# Tuning a minibinder against an SMI1/KNR4 family protein

Our target is an SMI1/KNR4 family protein from Rhizobiaceae: MPIITTKDGRNINSEHVAQYTTLRSGSVKFLLSTGGEYIAEPYAEDISEFFIPVIPANPGFVAVFAERWNDGRFYYRERSVIAWRLCPAGAYPVFEGYSGDGDDYAVIIDPAGGVFDSDHNLYSTLDDWKREYEAEANQRESASSDVALSKAA

We start from this minibinder: SSSAEKAKEFLKEFKKALKELKKKAKDKELIKEIDEAFAIAKRYEKNVKKHPKKFAPPDSSYVQYMILDLNIILKGLREEYEALEAAAQ

Predicted starting complex, target first:
Amino acid sequence: MPIITTKDGRNINSEHVAQYTTLRSGSVKFLLSTGGEYIAEPYAEDISEFFIPVIPANPGFVAVFAERWNDGRFYYRERSVIAWRLCPAGAYPVFEGYSGDGDDYAVIIDPAGGVFDSDHNLYSTLDDWKREYEAEANQRESASSDVALSKAA
Amino acid sequence: SSSAEKAKEFLKEFKKALKELKKKAKDKELIKEIDEAFAIAKRYEKNVKKHPKKFAPPDSSYVQYMILDLNIILKGLREEYEALEAAAQ
Repeated sequence: MPIITTKDGRNINSEHVAQYTTLRSGSVKFLLSTGGEYIAEPYAEDISEFFIPVIPANPGFVAVFAERWNDGRFYYRERSVIAWRLCPAGAYPVFEGYSGDGDDYAVIIDPAGGVFDSDHNLYSTLDDWKREYEAEANQRESASSDVALSKAA
Repeated sequence: SSSAEKAKEFLKEFKKALKELKKKAKDKELIKEIDEAFAIAKRYEKNVKKHPKKFAPPDSSYVQYMILDLNIILKGLREEYEALEAAAQ
């Protein structure tokens, strides 16, 4: 159950909220399905995500998280996609296990092995995407080193 | 019955729905969002052409994802249109 925590210590179950209005002060006026109203300031800056529905994903979708370490090595982690969150901008993946506040996926592998990103670019294989990702990341690092060296004079 | 034929037919109907909505839209930001949805549809059309193996099987999970994704976008655009029309009355 999605629970909205508020600064005055209340826990609001979004399933019990019939309507909400964000006030100019930053507080939110909640109208409950039971007919009650009250005003509270949530800790979350945008509570609209607590009301966005999800549906199960077909089995076999996998999200790939990627980073380049300081020593130039690339590290990849995979999380199963278990559901799609039905955001106004489109379907957003829900991951199995920890999704992390700061973790963004790089691409999704579909059950047939194809790869797509959030900009709807499609790659034939994960290795095709990795090649482009690694080349771009290494090129960015080389440009940064050149700027740092030119400033050292 | 292939997923490519399903995808092409859906994309055709999706673009038709966007054209009809754009004719009615008055709000500048909504028109911009409709044009962005056209761009997404064009990227999907390019994908269907460039990756025939991915679209060869019937009932492709990627095509099902595409249909879900675009239907949600269209629903959101229609709801925004209706909200803007209600506010104008």

Every structure and outcome that follows is computed, and none is measured in an experiment.

## Around the target's Leu122 and Ala91

Let's begin with K54V, in the binder's third helix, where Lys54 only grazes the target's Gly114. The predicted effect is positive, and large. Val54 rests against the target's Leu122, and the binder's His51 picks up a contact with the target's Tyr123. A compact, nonpolar side chain probably suits that leucine better than a long, charged one. This variant becomes the parent sequence, the one we build on and compare against.

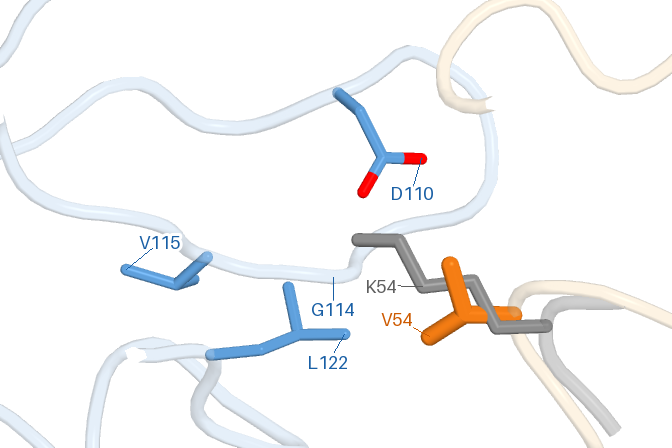
K54V is shown with the old side chain in gray, the new one in orange, and target residues Asp110, Gly114, Val115 and Leu122 in blue. Dashes in these pictures mark polar contacts in a single prediction; the discussion ignores those that don't recur across predictions.

Next comes L68F, in the fourth helix. The binder's Leu68 sits in a hydrophobic patch formed by the target's Ile55, Trp84, Leu86 and Ala91. The modelled interaction gets much weaker. Phe68 keeps most of those neighbors but loses Ile55, and farther along, the binder's Ser61 trades its hydrogen bond to the target's Asn58 for one to Asp110. The ring may be too bulky to fit without shifting the helix.

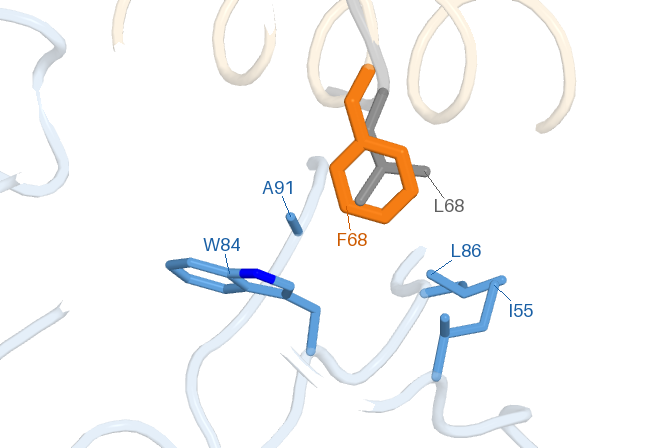
L68F is shown among the target's Ile55, Trp84, Leu86 and Ala91.

One residue along, we have D69L. The binder's Asp69 makes a hydrogen bond to the backbone of the target's Ala91. This mutation is predicted to be strongly deleterious. The variant cannot be placed reliably on the target, so we have no new contacts to read. A leucine side chain cannot make that bond, which is a plausible cause.

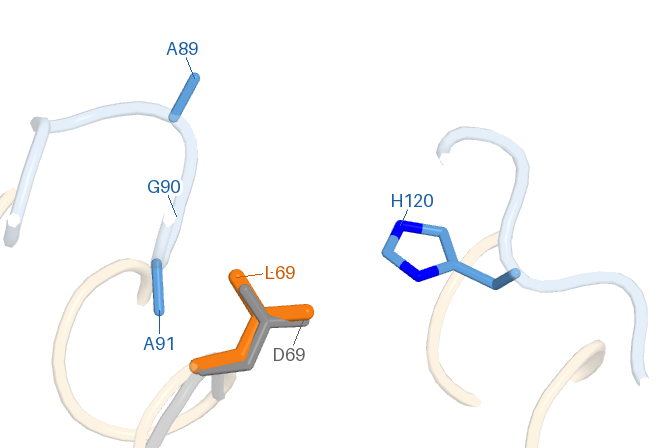
The D69L variant is laid onto the parent's pose, near the target's Ala89, Gly90, Ala91 and His120.

Now take H51S, in a binder loop. His51 lies against the target's Leu122 and Tyr123, and hydrogen-bonds to Ser124 and the backbone of Leu122. The change is predicted to be neutral, and the parent sequence keeps its histidine. Ser51 retains only the Leu122 contact, while the binder's Phe55 loses touch with that leucine. Apparently the histidine's hydrogen bonds are dispensable, at least with a small polar replacement.

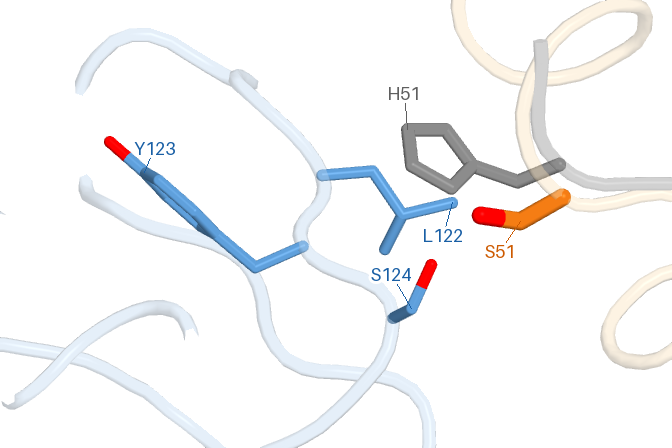
H51S appears beside the target's Leu122, Tyr123 and Ser124.

## The binder's fourth helix and the loop at His51

What about Y62F? It removes just the hydroxyl from the binder's Tyr62, which touches the target's Asp110, Phe116 and Leu122. We get a predicted loss. Phe62 keeps the same partners, although the binder's Ile73 comes away from the target's Ala89 and Gly90. The hydroxyl may suit the polar surroundings of Asp110, but the contacts don't settle the matter.

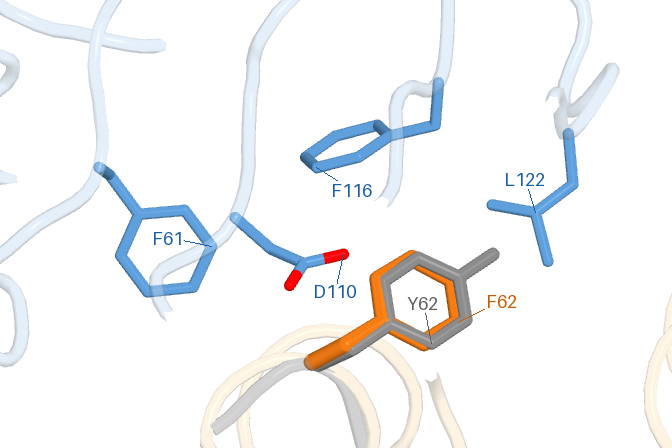
Y62F is drawn with the target's Phe61, Asp110, Phe116 and Leu122.

Next door is S61N. The binder's Ser61 hydrogen-bonds to the target's Asn58 and nestles against its Phe61 and Pro111. Here the predicted effect is negative. Asn61 makes the same set of contacts, so they offer no explanation. Perhaps the longer amide is harder to accommodate between these loop residues.

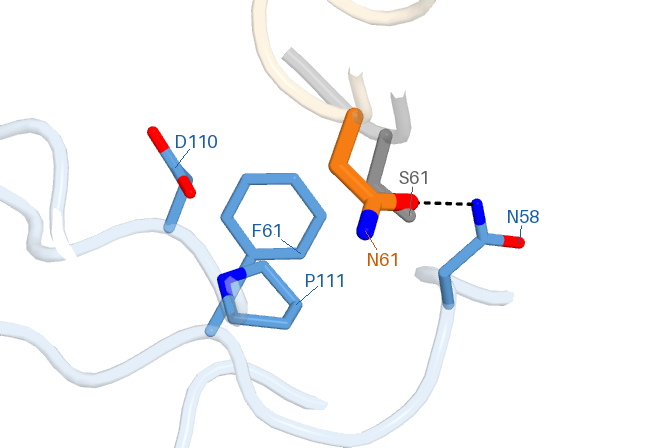
S61N is seen with the target's Asn58, Phe61, Asp110 and Pro111.

Back in the loop, H51Y puts a larger ring where the binder's histidine meets the target's Leu122, Tyr123 and Ser124. The result is a large predicted loss. Tyr51 still touches that stretch and keeps the bond to the Leu122 backbone, but the Ser124 bond goes, as does the contact between the binder's Phe55 and Leu122. Serine gives those up too without penalty, so the size of tyrosine is the likelier problem.

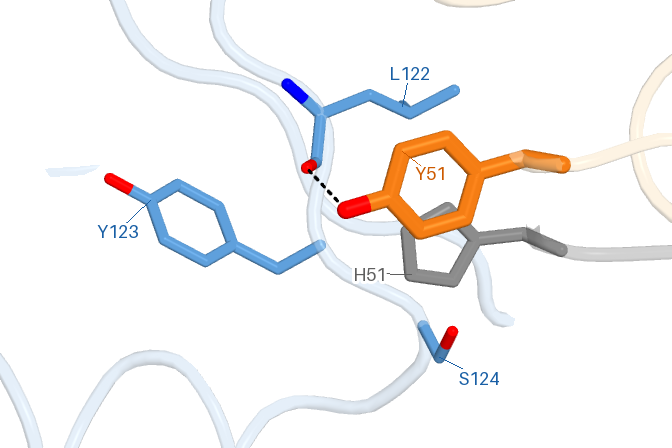
H51Y is shown against the target's Leu122, Tyr123 and Ser124.

With I72P, a proline enters the fourth helix, where the binder's Ile72 contacts the target's Leu86 and Gly90. The modelled interaction stays about the same, and the parent sequence is unchanged. Pro72 touches only Leu86. The binder's Leu68 also loses the target's Ile55 and Ala91, and its Tyr62 loses the target's Asp110. Proline usually disturbs a helix, so this tolerance is surprising; keeping a nonpolar group on Leu86 may be enough.

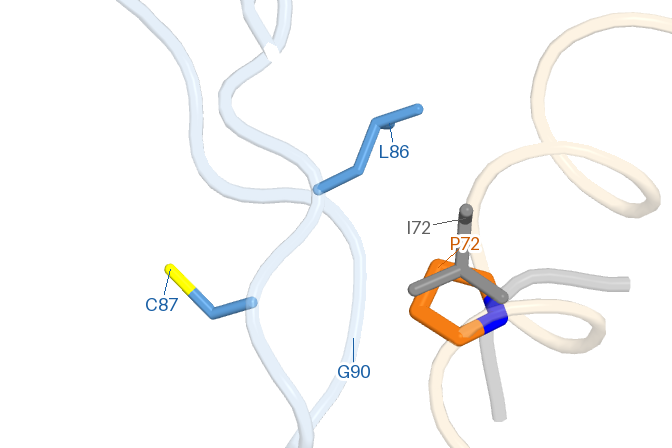
I72P appears with the target's Leu86, Cys87 and Gly90.

Now consider H51L, which swaps the binder's polar ring for a branched hydrocarbon beside the target's Leu122, Tyr123 and Ser124. The predicted effect is strongly negative, and no trustworthy bound arrangement emerges. Taken together, the variants suggest that this position accepts polar side chains of modest size, and copes badly with a bulkier ring or a purely hydrophobic group.

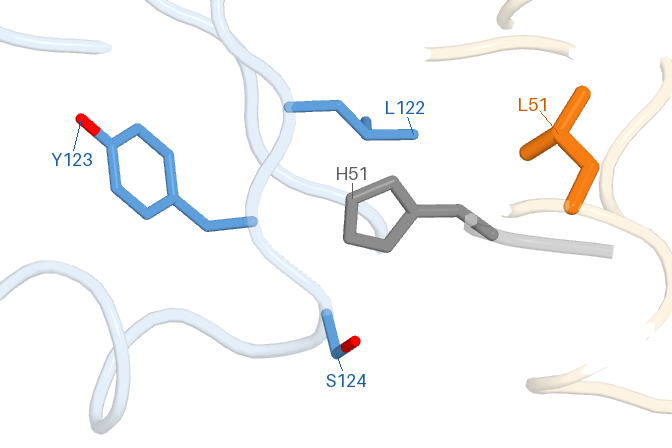
H51L is drawn next to the target's Leu122, Tyr123 and Ser124.

In D69H, histidine replaces the binder aspartate that bonds to the backbone of the target's Ala91. The modelled interaction gets far weaker. Again, the binder's placement is too uncertain to interpret. Since a polar ring fares badly just as leucine does, this site probably calls for the short reach or negative charge of aspartate.

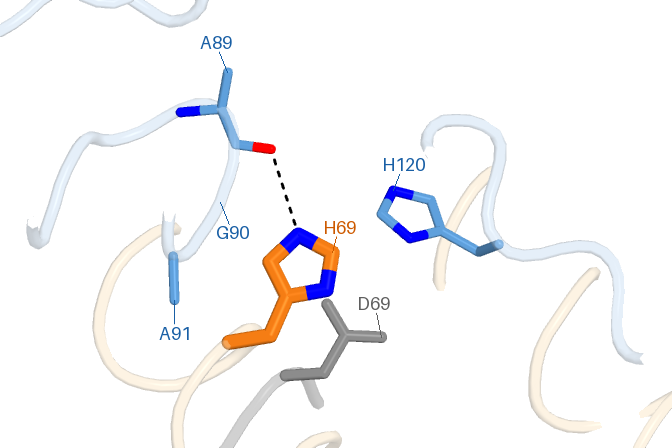
D69H is shown near the target's Ala89, Gly90, Ala91 and His120.

The mutation I72L simply moves a branch in the binder side chain that touches the target's Leu86 and Gly90. It is predicted to be beneficial. Leu72 keeps those contacts and also reaches the target's Ala91, which suggests a closer fit, and leucine generally suits a helix well. The binder's Ile73 leaves the target's Ala89 and Gly90, so that same loss is unlikely by itself to explain Y62F. I72L joins K54V in the parent sequence.

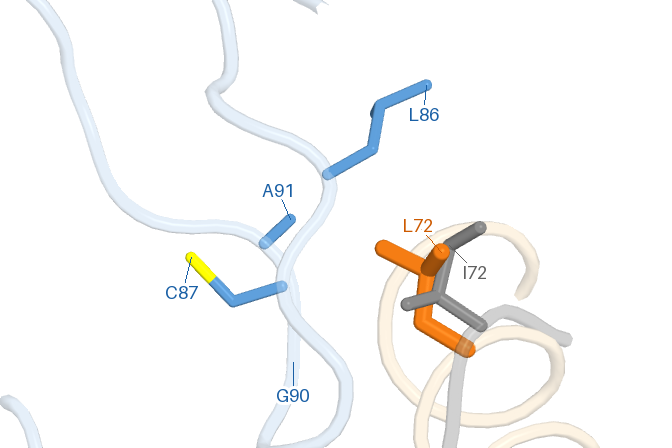
I72L is seen among the target's Leu86, Cys87, Gly90 and Ala91.

From there, L72K puts a charged side chain where the binder's leucine meets the target's Leu86, Gly90 and Ala91. The predicted loss is large. Lys72 hydrogen-bonds to the backbone of the target's Leu86 and lies along Leu86, Cys87 and Pro88, while the binder's Leu68 loses the target's Ile55 and Ala91. Proline costs those Leu68 contacts too, so the more likely culprit is a charge at a nonpolar patch.

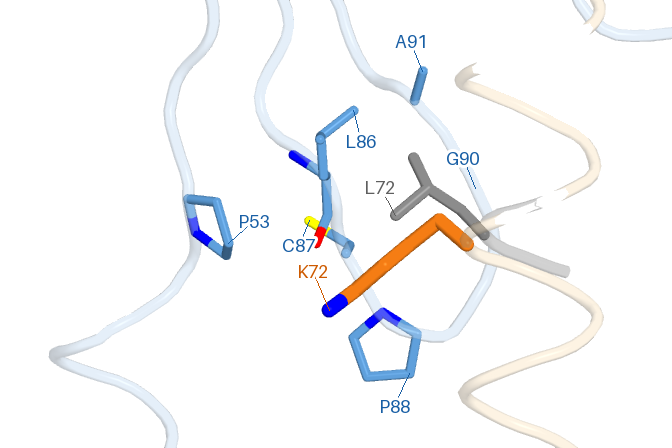
L72K is drawn with the target's Pro53, Leu86, Cys87, Pro88, Gly90 and Ala91.

## Around the target's His120

Let's move to the second helix and Y44E. The binder's Tyr44 leans on the target's His120. With this mutation, the modelled interaction gets stronger. Glu44 keeps the contact and adds a hydrogen bond to the histidine. Nearby, the binder's Arg43 now touches the target's Asn121, and the binder's Asp69 touches His120. A carboxylate is a good acceptor for a histidine's ring NH, which may account for the gain. We carry Y44E into the parent sequence.

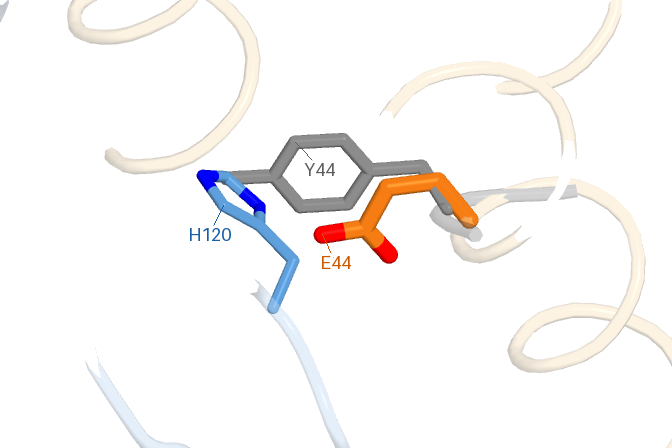
Y44E is shown facing the target's His120.

E44R then reverses the charge of the binder glutamate that bonds to the target's His120. This variant is predicted to be deleterious. Arg44 still touches and hydrogen-bonds to the histidine, but the parent's bonds from binder Arg43 to target Asn121, and from binder Asp69 to His120, are gone. A positive charge next to Arg43 plausibly unsettles the surrounding network.

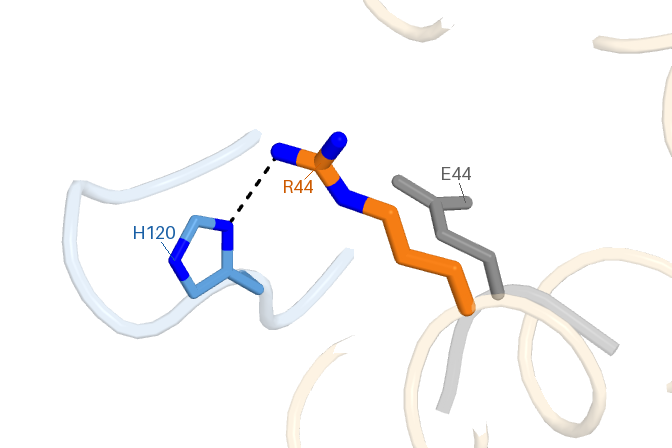
E44R appears alongside the target's His120.

M66R approaches the same area from the fourth helix, where the binder's Met66 makes only glancing contact with the target's His120. The predicted effect is negative. Arg66 hydrogen-bonds to His120 and to the backbone of the target's Asp117, but the binder's Asp69 loses its hold on His120. The arginine seems to displace an interaction worth more than those it brings.

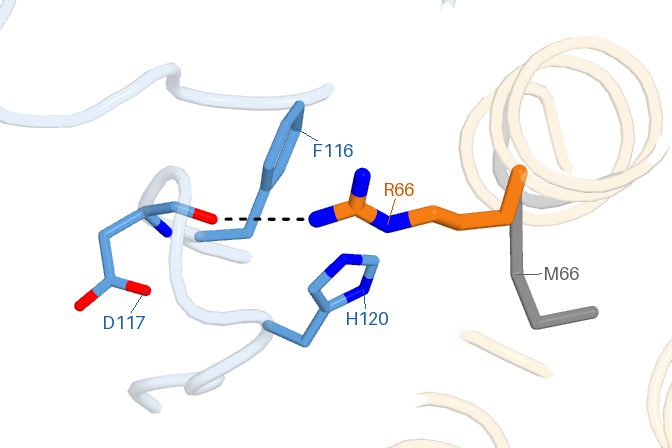
M66R is seen with the target's Phe116, Asp117 and His120.

In the second helix again, we have N47Y. The binder's Asn47 bonds to the backbone of the target's His120 and touches Leu122. The modelled interaction gets weaker, so asparagine stays. Tyr47 keeps the Leu122 contact but bonds to the backbone of the target's Val115 instead. The binder's Arg43 takes over the His120 backbone and lets go of the target's Asn121. The larger side chain probably forces a less favorable arrangement on its neighbors.

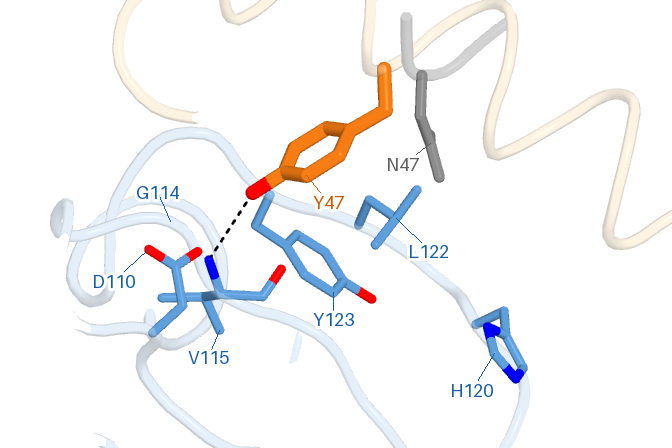
N47Y is drawn with the target's Asp110, Gly114, Val115, His120, Leu122 and Tyr123.

## The interface as a whole

The best design in this series carries Y44E/K54V/I72L. It shows a large predicted gain over the start, and its interface is modelled with confidence.

Here is its sequence: SSSAEKAKEFLKEFKKALKELKKKAKDKELIKEIDEAFAIAKREEKNVKKHPKVFAPPDSSYVQYMILDLNLILKGLREEYEALEAAAQ

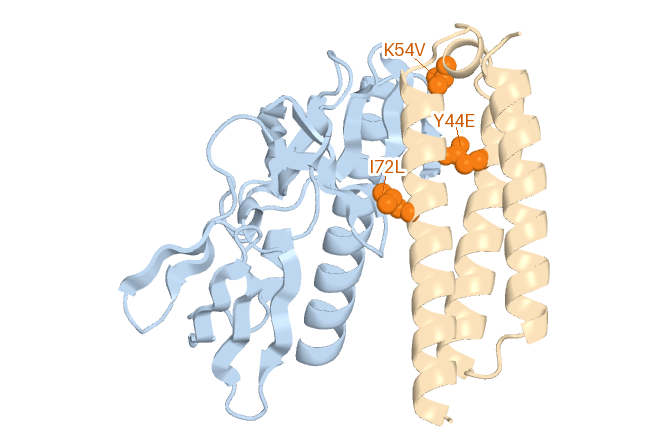
The whole final complex has the target in pale blue and the binder in pale orange, with the side chains changed by Y44E/K54V/I72L as orange spheres.

So what does this target want from a binder? The predictions favor a fourth helix that lays well-fitted hydrophobic side chains across the target's strands. That means leucines at binder positions 68 and 72, over the target's Leu86 and Ala91, and tyrosine rather than phenylalanine at 62, against the target's Phe116. The binder's Tyr65 also covers the target's Trp84 and Phe116, though no variant tests it. On the same helix, serine is preferred to asparagine at 61.

Around the target's His120, the predictions favor a polar network, with glutamate at binder position 44, asparagine at 47 and especially aspartate at 69, which also holds the backbone of the target's Ala91. Near the target's Leu122, they favor histidine or serine at binder position 51 and valine over lysine at 54, although that valine is not among the direct contacts in the final model.

The choices to avoid, on these predictions, are large aromatic rings at binder positions 47, 51 and 68, leucine at 51, leucine or histidine at 69, and positive charges at 44, 66 and 72. Several of those form new hydrogen bonds and still bring a predicted loss, so judge each new contact together with what it displaces.